The starting design is a nanobody (VHH) modelled against a bifunctional 4-hydroxy-2-oxoglutarate aldolase/2-dehydro-3-deoxy-phosphogluconate aldolase from Actinomycetota, possibly a single domain of it.

Target: MIDLRTIAILRDFGPERSRTYAERCWAAGMDLVEVPVQGEAGWSSLEAVADAAAGRAFGAGTVLSTDDAKHAIDLGASVLISPGTDPIILELAASRGVVALPGVMTPSDVSVAVQHGVGAVKLFPASVVGPAWISALSGPFPGVGVVAVGGIGIGNAADYLRAGAVGVGFGGSVVELLETEDPADVVAGLHGLIRPPR

Starting nanobody: EVQLVESGGGLVQAGGSLRLSCAASGSISNVLGVGWYRQAPGKQRVVVASIFPGGVLYYSNSVKGRFTISRDNAKNTVYLQMNSLKPEDTAVYYCWLRRNYFSAYWGQGTQVTVSS

Folding the sequences together gives this model.
């Protein structure tokens, strides 16, 4: 069973750094390492992370086509993350038994995701919209989880989780998290703010 | 480890009615969602009707006014009353239940065939 309480997004690191940072993120207890697949460099980075995974969870980000989705799944990605809501990608993920985390900014986006069986969505860019969006969504969509991504760092992650987010994603700020005195303690603290569904 | 078992499918003439049942092996009262999806031949699986926390209901536009979802929490059973059936409603109907934001339990499906 996959959980997505903390996602490390390793954009533009290249294959060697992606492998190194992925190991550190997993060691810190983060639930998922995501690699955006943009061009050959992105795919090479995903391949390096997949090669290092050894059963630990990783996903492909910036998934914009069914060909990208299939390629990522073939490499062993268990989660497909996209910046928007594309029903074709959602249906492919469902047919292959992998998790899709579509990007949303509006209730209409969320409605499309729900119509295709998705239980959680990515609010992106979260810091532009703010944590109040998450609180407001729970009225009309009480069974939908929100993973806040975009402008999230150590300083504000807790605000989104307290507003009801079921996860947070760290882009470039993941480096800052890994440079703290005890990254595992930071990750565990964030996980402690999330009430699991029962 | 929750098992979902659908029943009530079958062959029915257009304009007719069917009632689907889904028996769950665990509680359905404290879940993130429960309901029905369907998959027509050559098409993708899409929502028909769902019950969310607080009793919030979703119906697809194609079934609004004709289908009614309900549940009996004491029996751990979800129902779909399907009235005014059309040939376009022909599909395998799947019960689903979500206790986790990132995964769901699915039943085996029950065939509904609506003849003209």

Residues are numbered sequentially along each chain, not by an antibody scheme. The nanobody's framework lies against target residues 114–117, and its CDR2 reaches the target's Pro142 and Gly143. In CDR3, Arg98 hydrogen-bonds to the backbone of target Gly117, while Tyr101 and Phe102 sit among mostly nonpolar side chains. Every structure and outcome here comes from computation, and none has been confirmed by experiment. All swaps are in the nanobody, and each variant is built on and compared with the running best.

## Positions 56 and 98

What do Val56→Leu and Arg98→His do together? They are predicted to diminish binding. Val56 touched target Pro142, and Arg98 met target Gly117 and Gly119, but the variant cannot be placed reliably. Histidine has less reach than arginine, though either swap could be responsible.

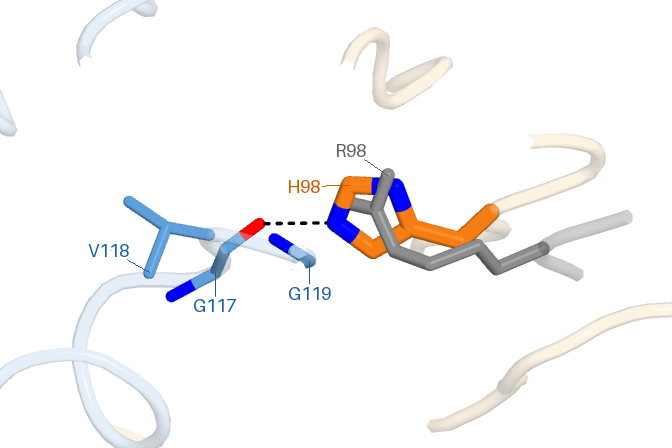
Arg98→His near target Gly117, Val118 and Gly119, with the old side chain gray, the new one orange and the target's residues blue. These views use one predicted model apiece and draw its polar contacts as dashes; the text goes by what most predictions agree on, which may be fewer bonds.

## Positions 32 and 98

How does the design fare with Leu32→Pro and Arg98→Pro? It is expected to be a weaker binder. Leu32 rested against target Pro197 and Arg98 bonded to target Gly117, whereas the variant's position is uncertain. Proline restricts the backbone and donates no hydrogen bond, so either swap might distort its loop.

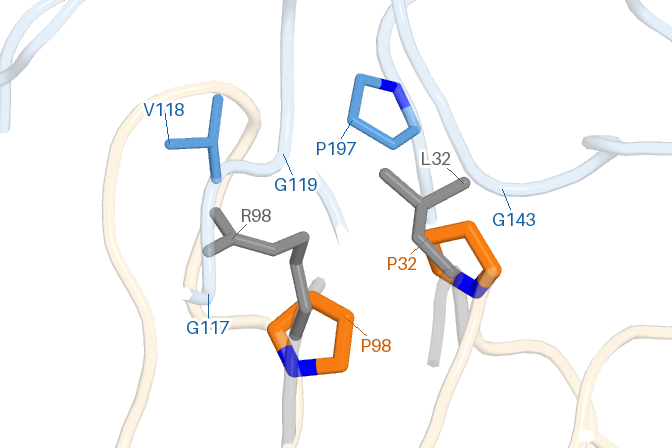
Leu32→Pro and Arg98→Pro laid onto the earlier pose, near target Gly117, Gly119 and Pro197.

## Positions 52 and 58

What follows from Phe52→Trp with Tyr58→Ala? The modelled interface improves, and this variant becomes the running best. Both old rings leaned on target Val114. Trp52 keeps that contact and extends over target Gly117, Val118 and Gly119, while Ala58 meets target Gln115. Glycines leave backbone exposed, which plausibly suits a broad, flat ring. The framework adjusts too: Tyr37 trades a backbone hydrogen bond with target Gly117 for one with His116, and Arg45 gains a bond to target Ser95. The two swaps' contributions cannot be separated.

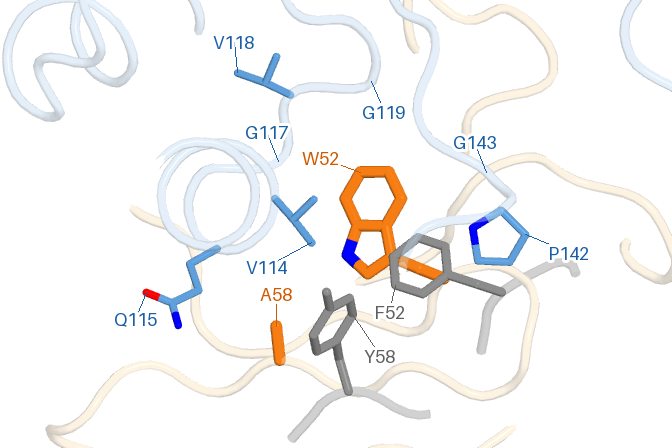
Phe52→Trp and Tyr58→Ala beside target Val114, Gln115 and residues 117–119.

## Positions 53 and 56

And if Pro53→Leu is paired with Val56→Ile? Predicted affinity increases, so both are carried forward. In the running best, Pro53 touched target Gly143 and Val56 only grazed target Pro140. Leu53 covers both Pro142 and Gly143, and Ile56 reaches target Phe141. The longer aliphatic side chains probably bury more of this nonpolar loop between them.

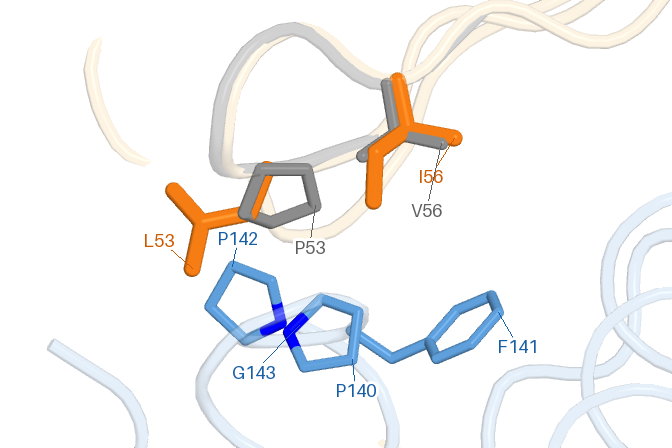
Pro53→Leu and Val56→Ile along target Pro140, Phe141, Pro142 and Gly143.

## Positions 54 and 101

What is the effect of Gly54→Tyr and Tyr101→Ser? Predicted affinity decreases sharply, and no dependable binding arrangement emerges. Tyr101 paired its backbone with target Ala120 and lay against target residues 143–145, Val166 and Pro197. Serine could keep the pairing but hardly cover that surface. A ring replacing Gly54, which skimmed target Pro142, may also crowd CDR2.

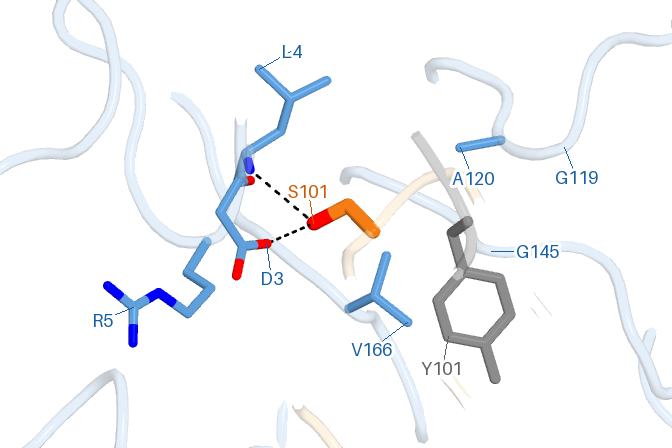
Tyr101→Ser near target Ala120, Gly145 and Val166.

## Positions 53 and 96

How do Leu53→Ile and Trp96→Tyr compare with the running best? The modelled interface deteriorates. Ile53 still meets target Pro142 and Gly143, but Tyr96 only brushes the target Gly117 that tryptophan covered. Ile56 also loses target Phe141, and Tyr37 loses target Ala94. The smaller ring, the altered branching at 53, or both may loosen the fit.

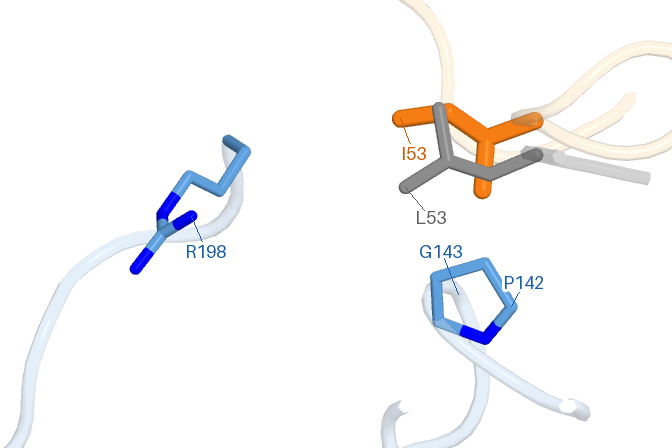
Leu53→Ile near target Pro142, Gly143 and Arg198.

## Position 30

Does Asn30→Gly make a difference? Predicted affinity is essentially unchanged, and the swap is not kept. Both residues make only glancing contact with target Arg198, suggesting that this CDR1 side chain contributes little.

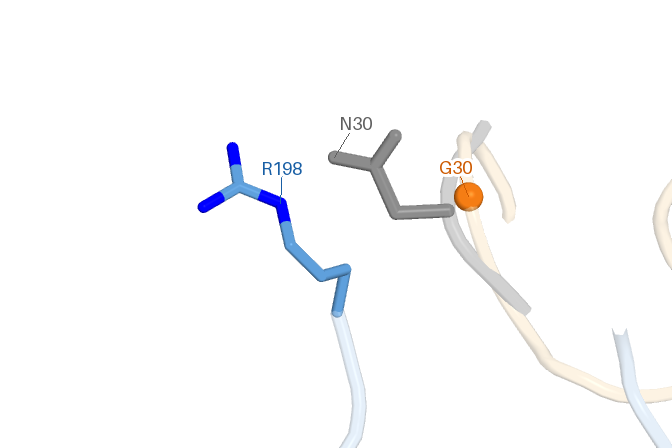
Asn30→Gly near target Arg198.

## Positions 56 and 102

What comes of Ile56→Arg with Phe102→Leu? The variant is expected to be a much weaker binder, and its placement is unresolved. Ile56 lay against target Phe141, and Phe102 sat among target Asp3, Leu4, Ala120, Val147 and Val166. Arginine brings charge to a nonpolar contact, and leucine may underfill the ring's space; either could matter.

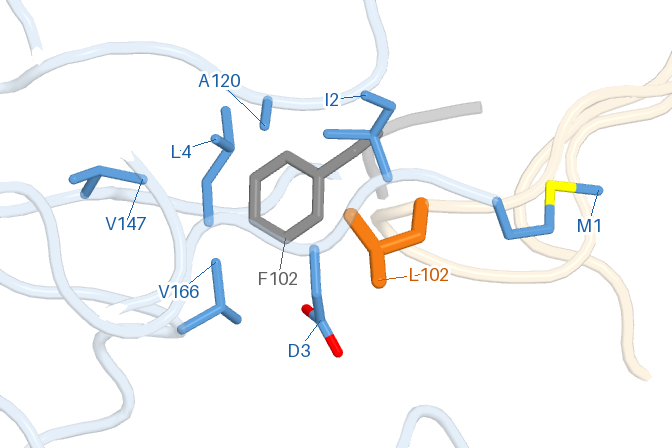
Phe102→Leu laid onto the earlier pose, among target Leu4, Ala120, Val147 and Val166.

## Position 100

What about Asn100→Ser? The modelled interface is about as good as before, so Asn100 stays. Asparagine grazed target Met1 and Pro197, and serine grazes target Ile2 instead. Apparently one small polar residue serves as well as another at this edge.

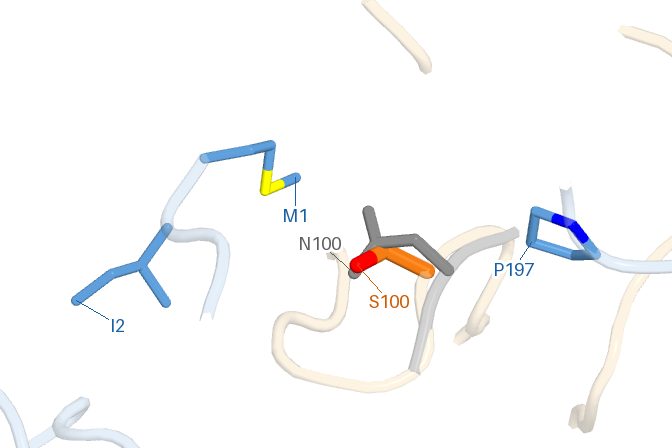
Asn100→Ser near target Met1, Ile2 and Pro197.

## Positions 101 and 103

Where do Tyr101→His and Ser103→Ile lead? They are predicted to diminish binding greatly, leaving no trustworthy model of the complex. Histidine is smaller and more polar than the tyrosine that reached target Val144, Val166 and Pro197. Isoleucine lacks the hydroxyl with which Ser103 bonded to the backbone of target Ile2. Both are plausible causes.

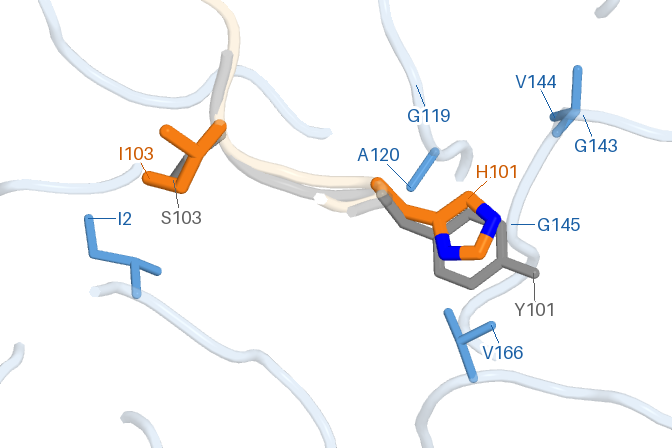
Tyr101→His and Ser103→Ile near target Ile2, Ala120, Val144 and Val166.

## Position 103

What does Ser103→Leu do alone? The modelled interface deteriorates markedly. Leucine touches target Ile2 and Val99 but gives up serine's hydrogen bond to Ile2 and its contact with Met1. Tyr105 also loses target Met1, and Gln44 and Arg45 lose contacts with target Ser95, despite a new bond from Gln44 to target Leu92. The position seems to need a small hydrogen-bonding side chain more than nonpolar bulk.

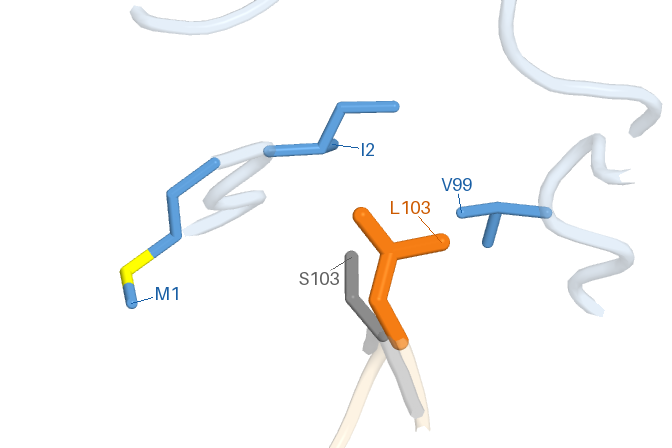
Ser103→Leu beside target Met1, Ile2 and Val99.

## Positions 52 and 98

How do Trp52→Lys and Arg98→Gln play out? Predicted affinity decreases. Lys52 makes no lasting contact where tryptophan covered target Val114, Gly117 and Gly119. Gln98 only skims target residues 117–119, without arginine's hydrogen bond, and Tyr37 switches its bond from target His116 to Val114. Together the swaps probably leave this stretch poorly covered.

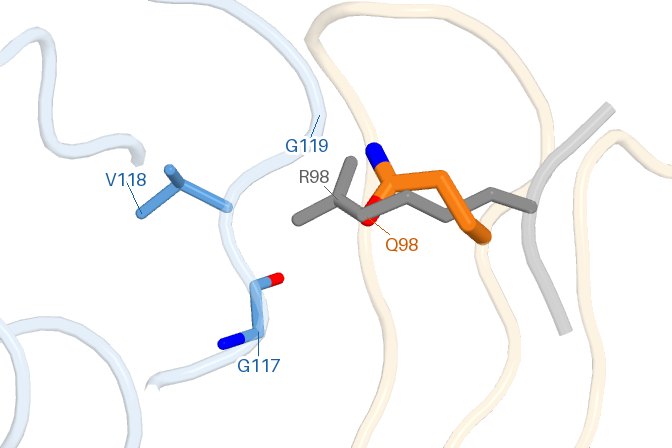
Arg98→Gln near target Gly117, Val118 and Gly119.

## Positions 100 and 102

What happens with Asn100→Arg and Phe102→Leu? The variant is expected to be a far weaker binder, with no convincing orientation on the target. Asn100 made only marginal contacts, whereas Phe102 was surrounded by target residues including Leu4 and Val147. Both variants carrying Leu102 fare poorly, which casts suspicion on losing the ring, although each also introduces an arginine.

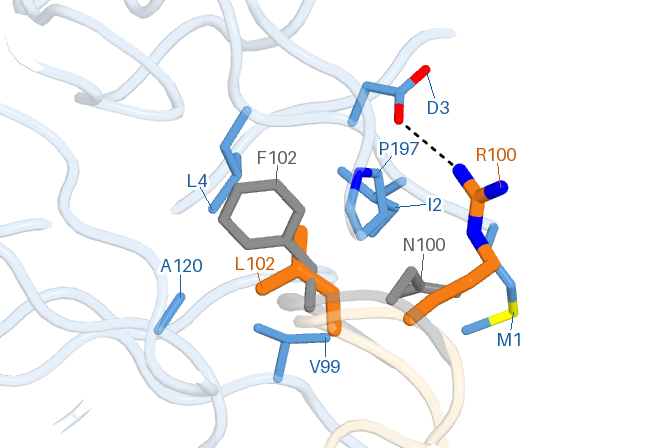
Phe102→Leu and Asn100→Arg near target Met1, Leu4, Ala120 and Pro197.

## Positions 58 and 102

What results from Ala58→Val and Phe102→Asp? Predicted affinity decreases steeply. The nanobody adopts a different pose, with Val58 against target Gly151 and Ile152, where Ala58 had met Gln115. Asp102 forms a salt bridge with target Arg17 and a hydrogen bond with target Tyr21. A carboxylate probably cannot settle in phenylalanine's largely nonpolar site, and the new polar contacts do not compensate.

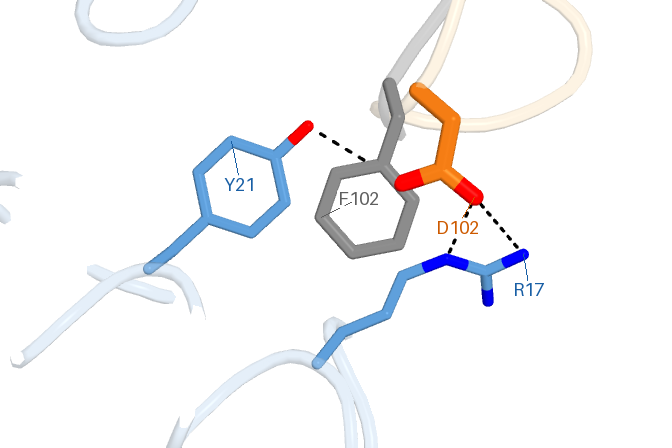
Phe102→Asp with target Arg17 and Tyr21, the old binder laid onto the new pose.

## Position 98

What does Arg98→Leu do by itself? Predicted affinity holds roughly steady, and Arg98 is retained. Leucine keeps the contact with target Gly119 but loses the hydrogen bond to Gly117. The pose shifts, and Tyr37 now bonds to target Val114 and touches Gly117, perhaps compensating. Arginine's bond thus appears dispensable, so its loss alone is unlikely to explain the earlier results at 98.

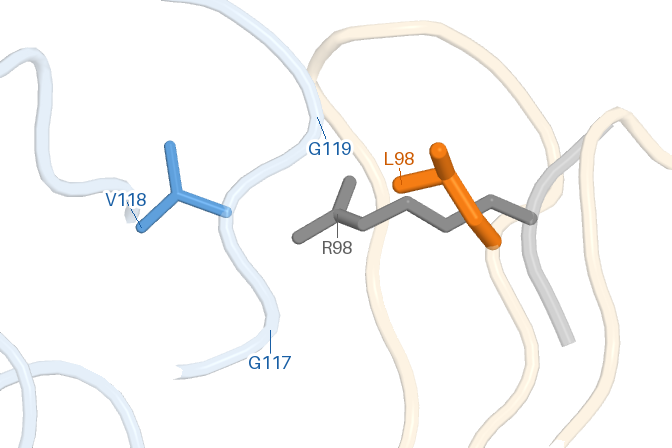
Arg98→Leu beside target Gly117, Val118 and Gly119.

## Position 104

What is the outcome of Ala104→Pro? It is predicted to boost binding and joins the running best. Neither residue touches the target consistently, and Ser103 even loses its contact with target Met1, so the contacts do not explain the gain. Proline may stiffen CDR3 in a useful shape.

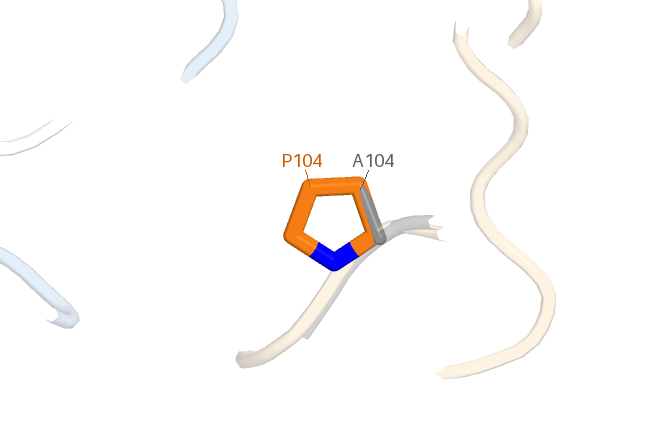
Ala104→Pro, with no target residue close enough to be drawn.

## What the predictions favor

The best design overall carries Phe52→Trp, Pro53→Leu, Val56→Ile, Tyr58→Ala and Ala104→Pro. It is expected to be a much stronger binder than the starting design, and its interface is modelled with confidence.

Final nanobody: EVQLVESGGGLVQAGGSLRLSCAASGSISNVLGVGWYRQAPGKQRVVVASIWLGGILAYSNSVKGRFTISRDNAKNTVYLQMNSLKPEDTAVYYCWLRRNYFSPYWGQGTQVTVSS

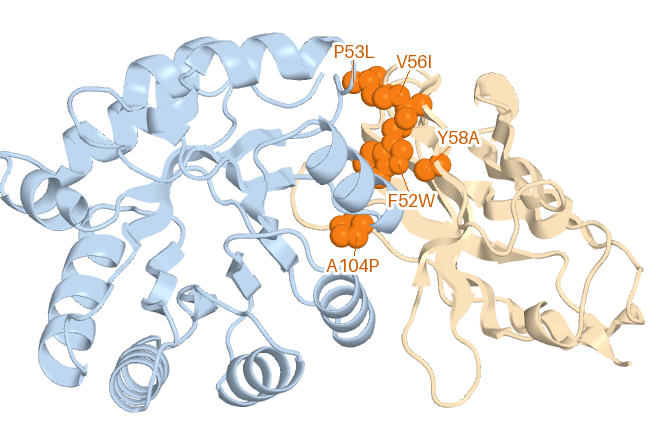
The final complex, with the target pale blue, the binder pale orange and side chains that differ from the start as orange spheres.

The predictions favor aromatic rings at binder positions 101 and 102: tyrosine pairing its backbone with target Ala120, and phenylalanine against target Leu4, Val147 and Val166. Next to them they favor a small serine at 103, bonded to the backbone of target Ile2, and proline at 104.

Over target residues 114–119, they favor broad tryptophans at 52 and 96 with a small alanine at 58, alongside framework contacts from Tyr37, Gln44 and Arg45. The target's Phe141–Gly143 loop suits aliphatic side chains, leucine at 53 and isoleucine at 56. Position 98 accepts arginine or leucine, and positions 30 and 100 tolerate the small replacements tried.

The clearest thing to avoid is nonpolar bulk at 103. On the less certain evidence of paired swaps, the predictions also disfavor smaller or more polar residues at 101 and 102, and charge at 52 or 56.